The target is a bacterial HEPN domain-containing protein.

Target sequence: MPHDPIRAADTRAWLDKAHMDLKAAAHELTAVPPFTADAVFHAQQAAEKALKGFLVWHDAPFRKTHDLAEVGGQCAGMDSSLEEAERAIALAREVYEAIVSRLPQEPDVT

Starting antibody Fv, with HC the heavy and LC the light variable domain, each numbered sequentially along its own chain: VH: EVQLVQSGAEVKKPGSSVKVSCKASGGTLSRYIVNWVRQAPGQGLEWMGGIDVSLGTANYAQKFQGRVTITADESTSTAYMELSSLRSEDTAVYFCARNANRVFHIFGIWGQGTMVTVSS VL: QSVLTQPPSASGTPGLRVTISCSGSSSKVRGQFVNWYQHLPGTAPKLLIHSDSYRPSGVPDRFSGSKSGTSASLAISGLQSEDEADYYCAADDFSEKVYVFGGGTKLTVL

The two are predicted to dock like this:
């Protein structure tokens, strides 16, 4: 497990960006009527940013994380129907949570 | 406008069961999650469980595992919560709530509540 | 079992600002969205804030939410007598597939 504090900070920054995209998607999906195209876009962004954080943490080429990258590609290919927006966000949330669970907990700085 | 309408108040004896209904009016429960939340007198809100209506899969709080069963009938837009082996501490108002979406537990629409009293 | 801790009570002066805290383990607060509910006795709870900081339509803009690390906050500016109520934070525990309410805060307006 890497102990480089700069790499840990970079990984956290990517994960924070991914979390913000999931937050935007939650807002857009909760709207009446929902903004399904925007929600799908943010789901894709969240998955991609979470994967970038994971690659920074392991110092690995993006291509070697094929399963997680494939999920990101699936989000990008979805049409903007309500059911597909829900599926895209659920997949992005699963990617995010899977990556967070594989990383050590960082101390609360606040 | 969607409203959740719950069944009426119930008085039950210890050891019995209660089944509370929650029906959507002016909308559907299909593609939604319906949750059950209770509040005992003088206490806070307590999530009991919820069901994804289309999938028929339910999740429960650990405290209620084995005593609560949550079901739904998609064709009548009605969800049910059944609590068994009732005790006096199960005296509470029971609310249903619908998720704003299938992904996040955001309770935007609530039923009016059902008082369940457990006494001898 | 509640993993979200709130002060049992809070008080504020009309016209001023009050905050209500909600804290938990870093993995549950940092990685999950925090929602806030207002509960007036004899009524159903009402959603005030979802996904840390978004205000649903119909909720006055004097209500705001924020999150930093392991702590979330509900702020009420321009405090009014009608704001006297119980306030609950809540969050998904995605890994356990459950939803958790905080213990609640009784707000008194003096």
């Amino acid at each position: 497990m890497p102990h480089d504090p700069i790499r840990a900070a970079d990984t956290r920054a990517w994960l924070d960006k991914a979390h913000m995209d999931l937050k935007a998607a939650a807002h857009e999906l909760t709207a009446v009527p929902p903004f399904t195209a925007d929600a799908v876009f943010h789901a894709q962004q969240a998955a991609e940013k979470a994967l970038k954080g994971f690659l920074v943490w392991h110092d690995a080429p993006f291509r070697k994380t094929h399963d997680l990258a494939e999920v990101g590609g699936q989000c990008a290919g979805m049409d903007s129907s309500l059911e597909e927006a829900e599926r895209a966000i659920a997949l992005a949330r699963e990617v995010y949570e899977a990556i967070v669970s594989r990383l050590p907990q960082e101390p609360d700085v606040t | 406008e969607v409203q959740l309408v719950q069944s009426g108040a119930e008085v039950k004896k210890p050891g019995s069961s209660v089944k509370v209904s929650c029906k959507a009016s002016g909308g559907t429960l299909s593609r939604y999650i319906v949750n059950w939340v209770r509040q005992a007198p003088g206490q806070g809100l307590e999530w009991m469980g919820g069901i994804d209506v289309s999938l028929g899969t339910a999740n429960y709080a650990q405290k209620f595992q084995g005593r609560v069963t949550i079901t739904a009938d998609e064709s009548t837009s009605t969800a049910y919560m059944e609590l068994s082996s009732l005790r006096s501490e199960d005296t509470a108002v029971y609310f249903c709530a619908r998720n704003a979406n299938r992904v996040f537990h955001i309770f935007g629409i609530w039923g009016q509540g059902t008082m369940v009293t457990v006494s001898s | 079992q509640s993993v979200l801790t709130q002060p049992p009570s809070a008080s504020g002066t009309p016209g001023l600002r009050v905050t209500i805290s909600c804290s938990g383990s870093s993995s549950k607060v940092r990685g999950q969205f925090v929602n806030w509910y207002q509960h007036l006795p004899g009524t159903a709870p009402k959603l005030l804030i979802h996904s840390d900081s978004y205000r649903p339509s119909g909720v006055p803009d004097r209500f705001s939410g924020s999150k930093s690390g392991t702590s979330a906050s509900l702020a009420i500016s321009g405090l009014q007598s009608e704001d006297e109520a119980d306030y609950y934070c809540a969050a998904d525990d995605f890994s356990e597939k459950v939803y958790v309410f905080g213990g609640g805060t009784k707000l008194t307006v003096l």

Every structure and every binding outcome here is a computed estimate drawn from predicted interfaces; none has been measured.

What happens when the starting design takes HC N101R in CDR-H3 together with LC S27F and R30Y in CDR-L1 and LC F94Y in CDR-L3? The variant is predicted to bind much worse, so the working design stays as it is. Before the edits, HC N101 touches the target's L29 and hydrogen-bonds to its T30, LC F94 lies against R93, E94 and E97, LC S27 grazes Q105, and LC R30 sits near the like-charged R12. Afterwards the model finds no dependable placement, so no new contacts can be read. Swapping N101 for a long, charged arginine probably suits L29 poorly, but four edits came together and none can be singled out.

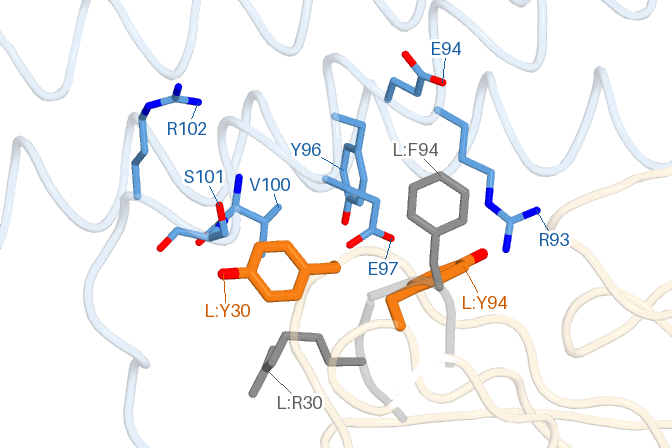
LC R30Y and F94Y, with the old side chains in gray, the new ones in orange and target residues including R93, E94, Y96 and E97 in blue. These views use one predicted model apiece and draw its polar contacts as dashes; the text goes by what most predictions agree on, which may be fewer bonds.

Would the working design gain from LC S27D in CDR-L1 plus LC Y54Q in CDR-L2? No: the pair is predicted to bind worse and is dropped. LC Y54 rests on the target's K23 and H27, while S27 only brushes Q105. The variant's pose is too uncertain to show what replaces these contacts. Glutamine lacks tyrosine's aromatic ring, which may weaken the cover over K23 and H27, though S27D could share the blame.

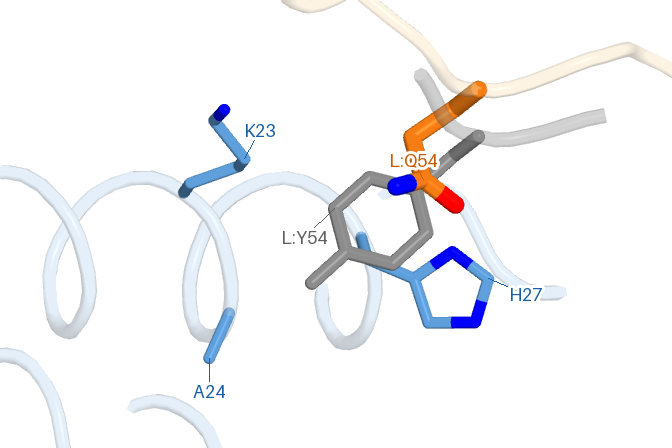
LC Y54Q beside the target's K23, A24 and H27.

Can HC V103T in CDR-H3 be combined with LC S27W in CDR-L1 and LC D52I and Y54E in CDR-L2? The combination is predicted to be severely damaging, and the working design is kept. HC V103 nestles against the target's L29, E86 and I89, and its backbone hydrogen-bonds to R93. LC D52 comes only marginally near H19 and K23. None of this can be traced in the variant, which has no trustworthy pose. Threonine is more polar than valine, a likely handicap beside L29 and I89, but the four edits cannot be separated.

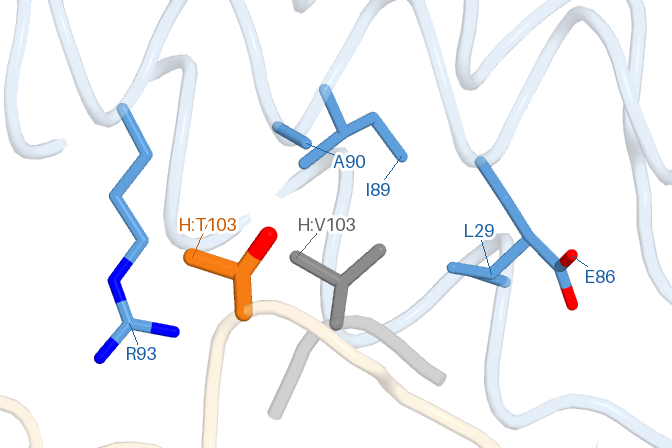
HC V103T near the target's L29, E86, I89, A90 and R93.

What if HC F104N in CDR-H3 joins LC Q32D in CDR-L1, LC Y54F in CDR-L2 and LC F94R in CDR-L3? This variant, too, is predicted to bind much worse and is set aside. HC F104 covers the target's A26, I89 and R93, and LC Q32 hydrogen-bonds to E97. With the edits, the predicted complex loses its definition. Replacing a large aromatic ring with polar asparagine probably costs greasy contact with A26 and I89; how much the other three edits matter is unknown.

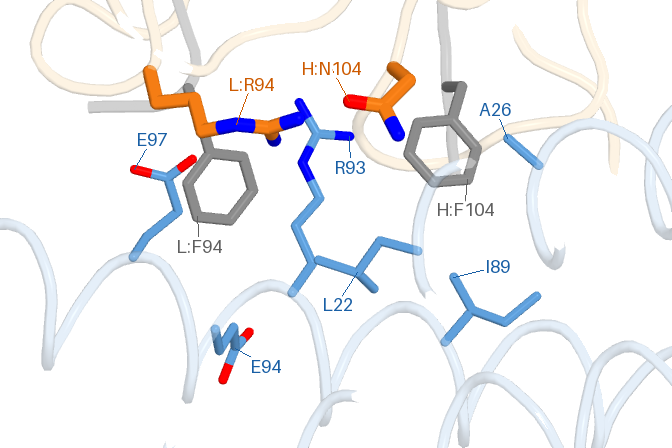
HC F104N and LC F94R, with target residues L22, A26, I89, R93, E94 and E97.

Is a smaller residue acceptable in HC N101S, in CDR-H3, when paired with LC H50V in the light-chain framework? The prediction is a large loss, so neither edit is carried forward. HC N101 touches L29 and hydrogen-bonds to T30 on the target, and LC H50 also leans on T30. No reliable arrangement survives for comparison. Serine is shorter than asparagine and may not reach T30 as well, yet H50V changes a neighboring contact at the same time.

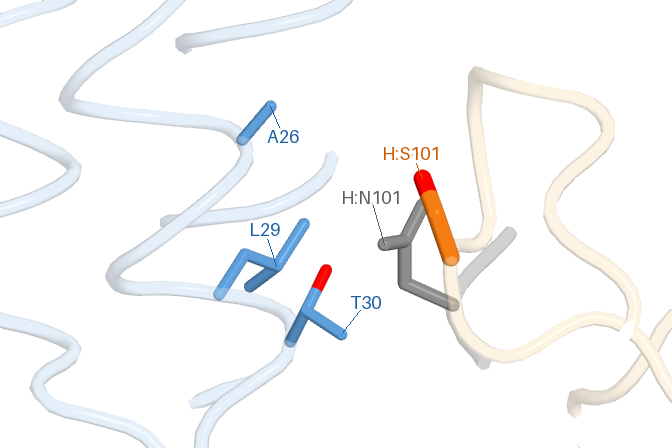
HC N101S near the target's A26, L29 and T30.

What does a single edit, HC V103D in CDR-H3, do to the working design? On its own it is predicted to be highly damaging, and V103 stays. This valine sits against the target's L29, E86 and I89, with its backbone hydrogen-bonded to R93. The variant's interface can no longer be placed with confidence. The likely reason is charge: aspartate is negative, unwelcome next to greasy L29 and I89 and to the negative E86. Because nothing else changed, the loss belongs to this edit.

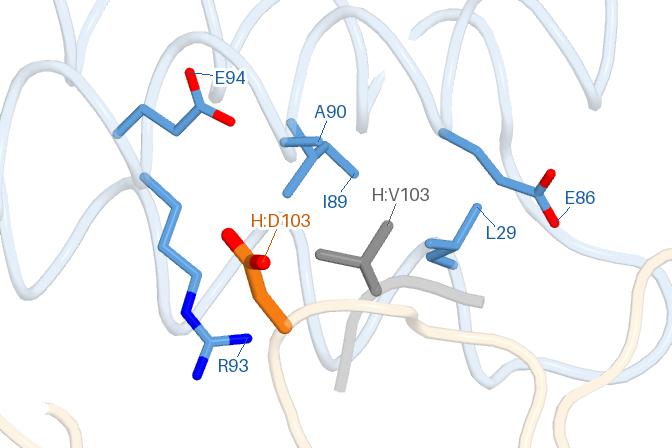
HC V103D near the target's L29, E86, I89, A90, R93 and E94.

Does HC F104V in CDR-H3 work alongside LC D52K in CDR-L2? The two are predicted to bind much worse together, and the working design is unchanged. F104 meets the target's A26, I89 and R93; D52 lies at the margin of H19 and K23. The model offers no firm pose for the pair. Valine is greasy but smaller than phenylalanine, so it probably covers less surface, although D52K also turns a negative charge positive near K23.

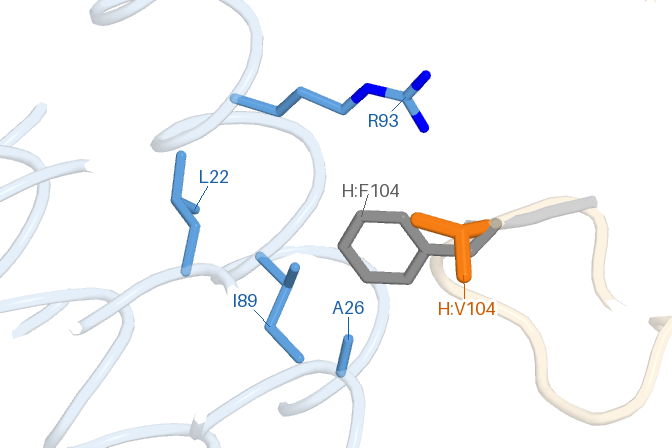
HC F104V near the target's L22, A26, I89 and R93.

What is lost if LC Y54F, in CDR-L2, removes only the tyrosine's hydroxyl? Essentially nothing: the edit is predicted to be tolerated, neither better nor worse, so the working design keeps Y54. Both versions lie against the target's K23 and H27. The aromatic ring seems to do most of the work here, with the hydroxyl adding little.

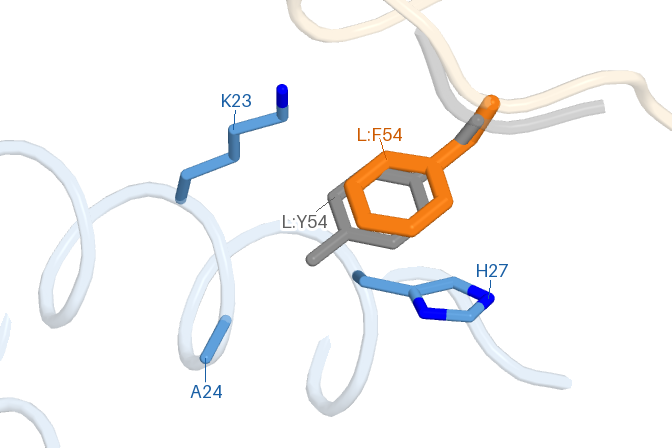
LC Y54F beside the target's K23, A24 and H27.

How does the working design respond to LC S27Y in CDR-L1 plus LC D92Q in CDR-L3? It is predicted to fare much worse, and both edits are dropped. D92 forms a salt bridge with the target's R93, whereas S27 scarcely meets Q105. No settled pose remains after the change. Glutamine carries no charge, so it cannot keep that salt bridge, a plausible source of the loss, though S27Y is not excluded.

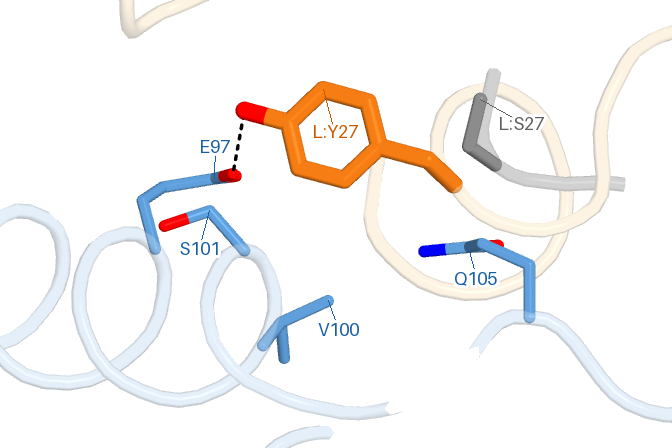
LC S27Y near the target's E97, V100, S101 and Q105.

Could LC Q32S, in CDR-L1, be worth giving up a longer side chain? Yes: it is predicted to bind better, and S32 enters the working design. The hydrogen bond from Q32 to the target's E97 disappears, while the backbone of S32 now hydrogen-bonds to H19. LC F94 gains V100 but loses R93 and E94, and LC F33 loses A26. The contact tally alone does not explain the gain; a smaller residue may simply fit this spot more easily.

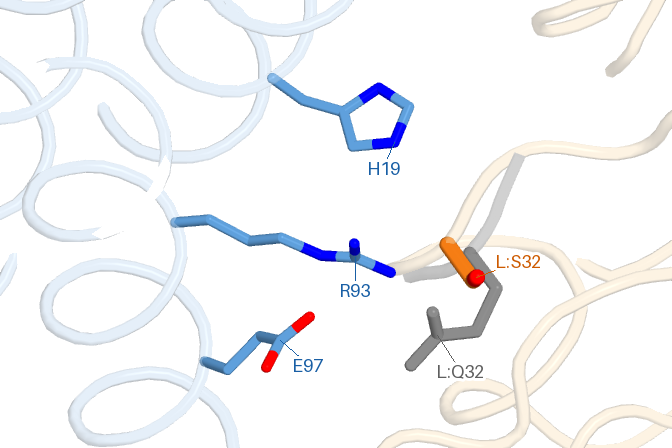
LC Q32S near the target's H19, R93 and E97.

With S32 in place, what do HC Y32S in CDR-H1, HC N99D in CDR-H3, and LC S53N and Y54F in CDR-L2 do together? They are predicted to bind much worse, and none is kept. Neither heavy-chain position has a steady target contact before or after. LC F54 still covers K23 and H27, but N53 only skims K23, where S53 had a hydrogen bond. LC D52 gains a salt bridge with K23, and the backbone of LC G31 a hydrogen bond to R93. Against that, HC V103, HC F104 and LC D92 all lose their contacts with R93. That weakened hold on R93 may explain the drop, but no single edit can be held responsible.

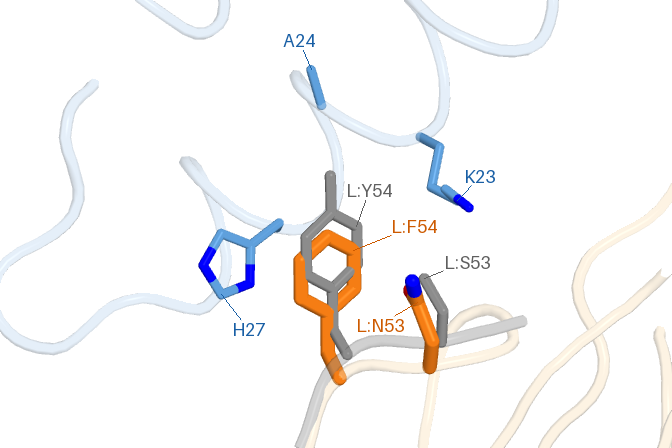
LC Y54F and S53N near the target's K23, A24 and H27.

Would a negative charge help at the same CDR-L2 position, as LC S53D alone? It is predicted to bind worse, so S53 remains. The edit does what its charge suggests, replacing a hydrogen bond to the target's K23 with a salt bridge. Yet LC D92 loses its salt bridge with R93. The new attraction apparently does not repay what is lost elsewhere.

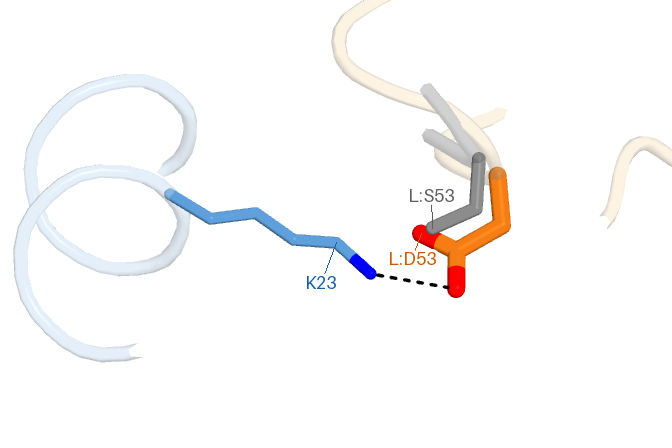
LC S53D facing the target's K23.

If serine suits LC position 32 in CDR-L1, does a greasy residue suit it too, as LC S32L? This single edit is predicted to be severely damaging, and S32 stays. The backbone hydrogen bond to the target's H19 survives, and LC F33, D52 and F94 pick up contacts with A26, K23 and R93 respectively. However, HC F104 and LC D92 both lose R93, and F94 loses V100. Leucine's bulk is probably hard to accommodate here.

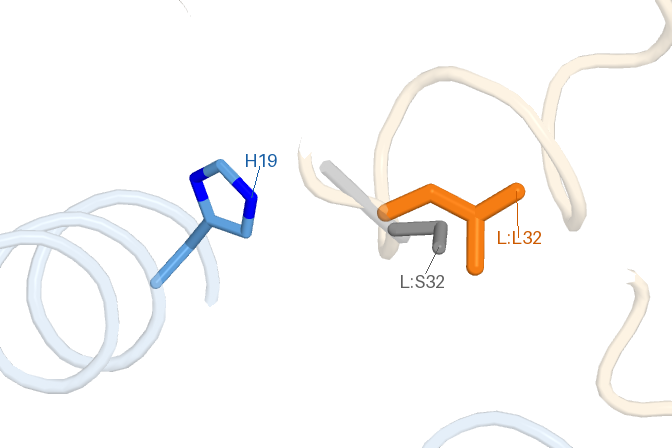
LC S32L near the target's H19.

What follows from HC H105P in CDR-H3 with LC G31S in CDR-L1? The pair is predicted to be advantageous, and both edits join the working design. P105 just reaches the target's R93, where H105 had no steady contact. S31 settles against Y96, which G31 merely grazed. LC F33 gains R93, and LC S51 and D52 gain K23. Some contacts go: HC R102 with E86, and the backbone hydrogen bonds of HC V103 to R93 and LC R30 to H19. Serine has a side chain to offer Y96 and glycine has none, which may help, but the two edits were not tested apart.

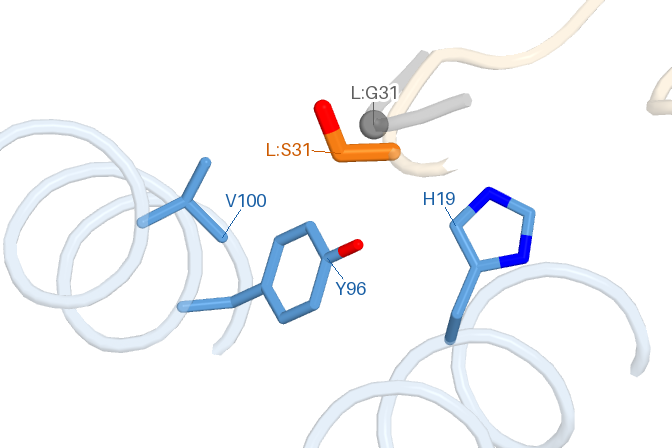
LC G31S near the target's H19, Y96 and V100.

Can the working design absorb HC Y32H in CDR-H1, HC S54T in CDR-H2, LC P56A in CDR-L2 and LC F94Y in CDR-L3 at once? It can, and the set is predicted to bind better, so all four are carried forward. The first three positions have no steady target contact either way. Y94 keeps R93 and E97 but gives up E94; HC R102 regains E86, and LC H50 lets go of T30. Tyrosine preserves the aromatic ring, which fits the contacts that remain, but the contacts do not show which edit brings the gain.

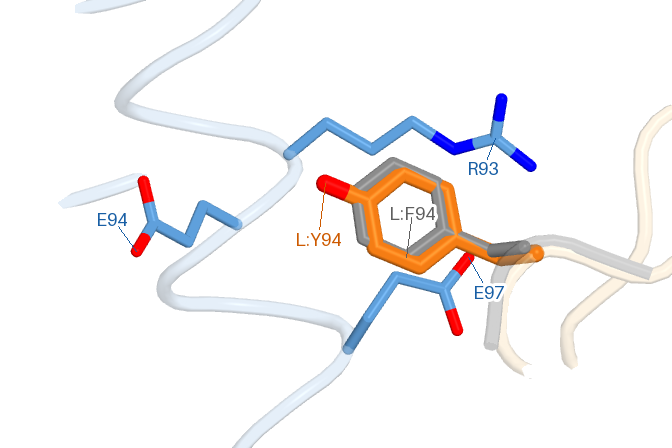
LC F94Y near the target's R93, E94 and E97.

Does LC S51W in CDR-L2 combine with LC Y94V in CDR-L3? The result is predicted to be much worse, and the working design stands. S51 touches the target's K23, and Y94 lies along R93 and E97. The variant yields no dependable pose. Valine has no aromatic ring to set against R93 and E97, a probable weakness, though the bulky tryptophan may be equally to blame.

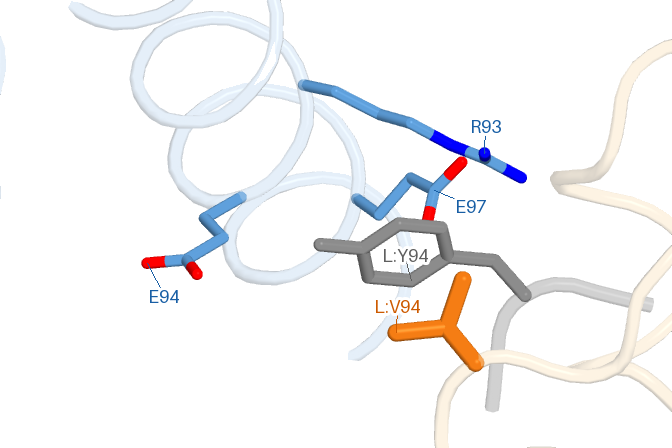
LC Y94V near the target's R93, E94 and E97.

The best design therefore carries HC Y32H, S54T and H105P with LC G31S, Q32S, P56A and F94Y, and is predicted to bind much better than the start.

Final antibody Fv, HC and LC: VH: EVQLVQSGAEVKKPGSSVKVSCKASGGTLSRHIVNWVRQAPGQGLEWMGGIDVTLGTANYAQKFQGRVTITADESTSTAYMELSSLRSEDTAVYFCARNANRVFPIFGIWGQGTMVTVSS VL: QSVLTQPPSASGTPGLRVTISCSGSSSKVRSSFVNWYQHLPGTAPKLLIHSDSYRASGVPDRFSGSKSGTSASLAISGLQSEDEADYYCAADDYSEKVYVFGGGTKLTVL

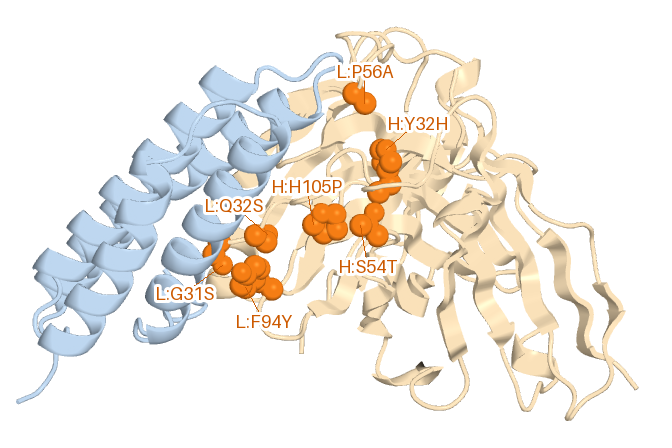
The whole final complex, with the target in pale blue, the binder in pale orange and the side chains that differ from the start as orange spheres.

What does this target want from a binder? On the heavy chain, the predictions favor a greasy residue at V103, against L29 and I89; aspartate there is damaging by itself. They also favor keeping the large aromatic F104 over A26, I89 and R93, and N101 beside L29 and T30, though replacements at these two were only tried in company.

On the light chain, position 32 favors a small residue: serine is predicted to beat glutamine, and leucine is badly tolerated. Position 54 wants an aromatic ring over K23 and H27, with tyrosine and phenylalanine about equal when compared directly. Position 94 also appears to suit an aromatic near R93 and E97, although tyrosine appears in both a losing and a winning set. D92 is worth keeping for its salt bridge with R93, and S31 for its contact with Y96, with less certainty because neither was tested alone.

What should be avoided? Adding charge merely because an opposite charge is near: S53D gains a salt bridge with K23 and is still predicted to bind worse. Large or charged replacements at LC S27 appear only in losing variants, always with other edits, so caution there is sensible but unproven.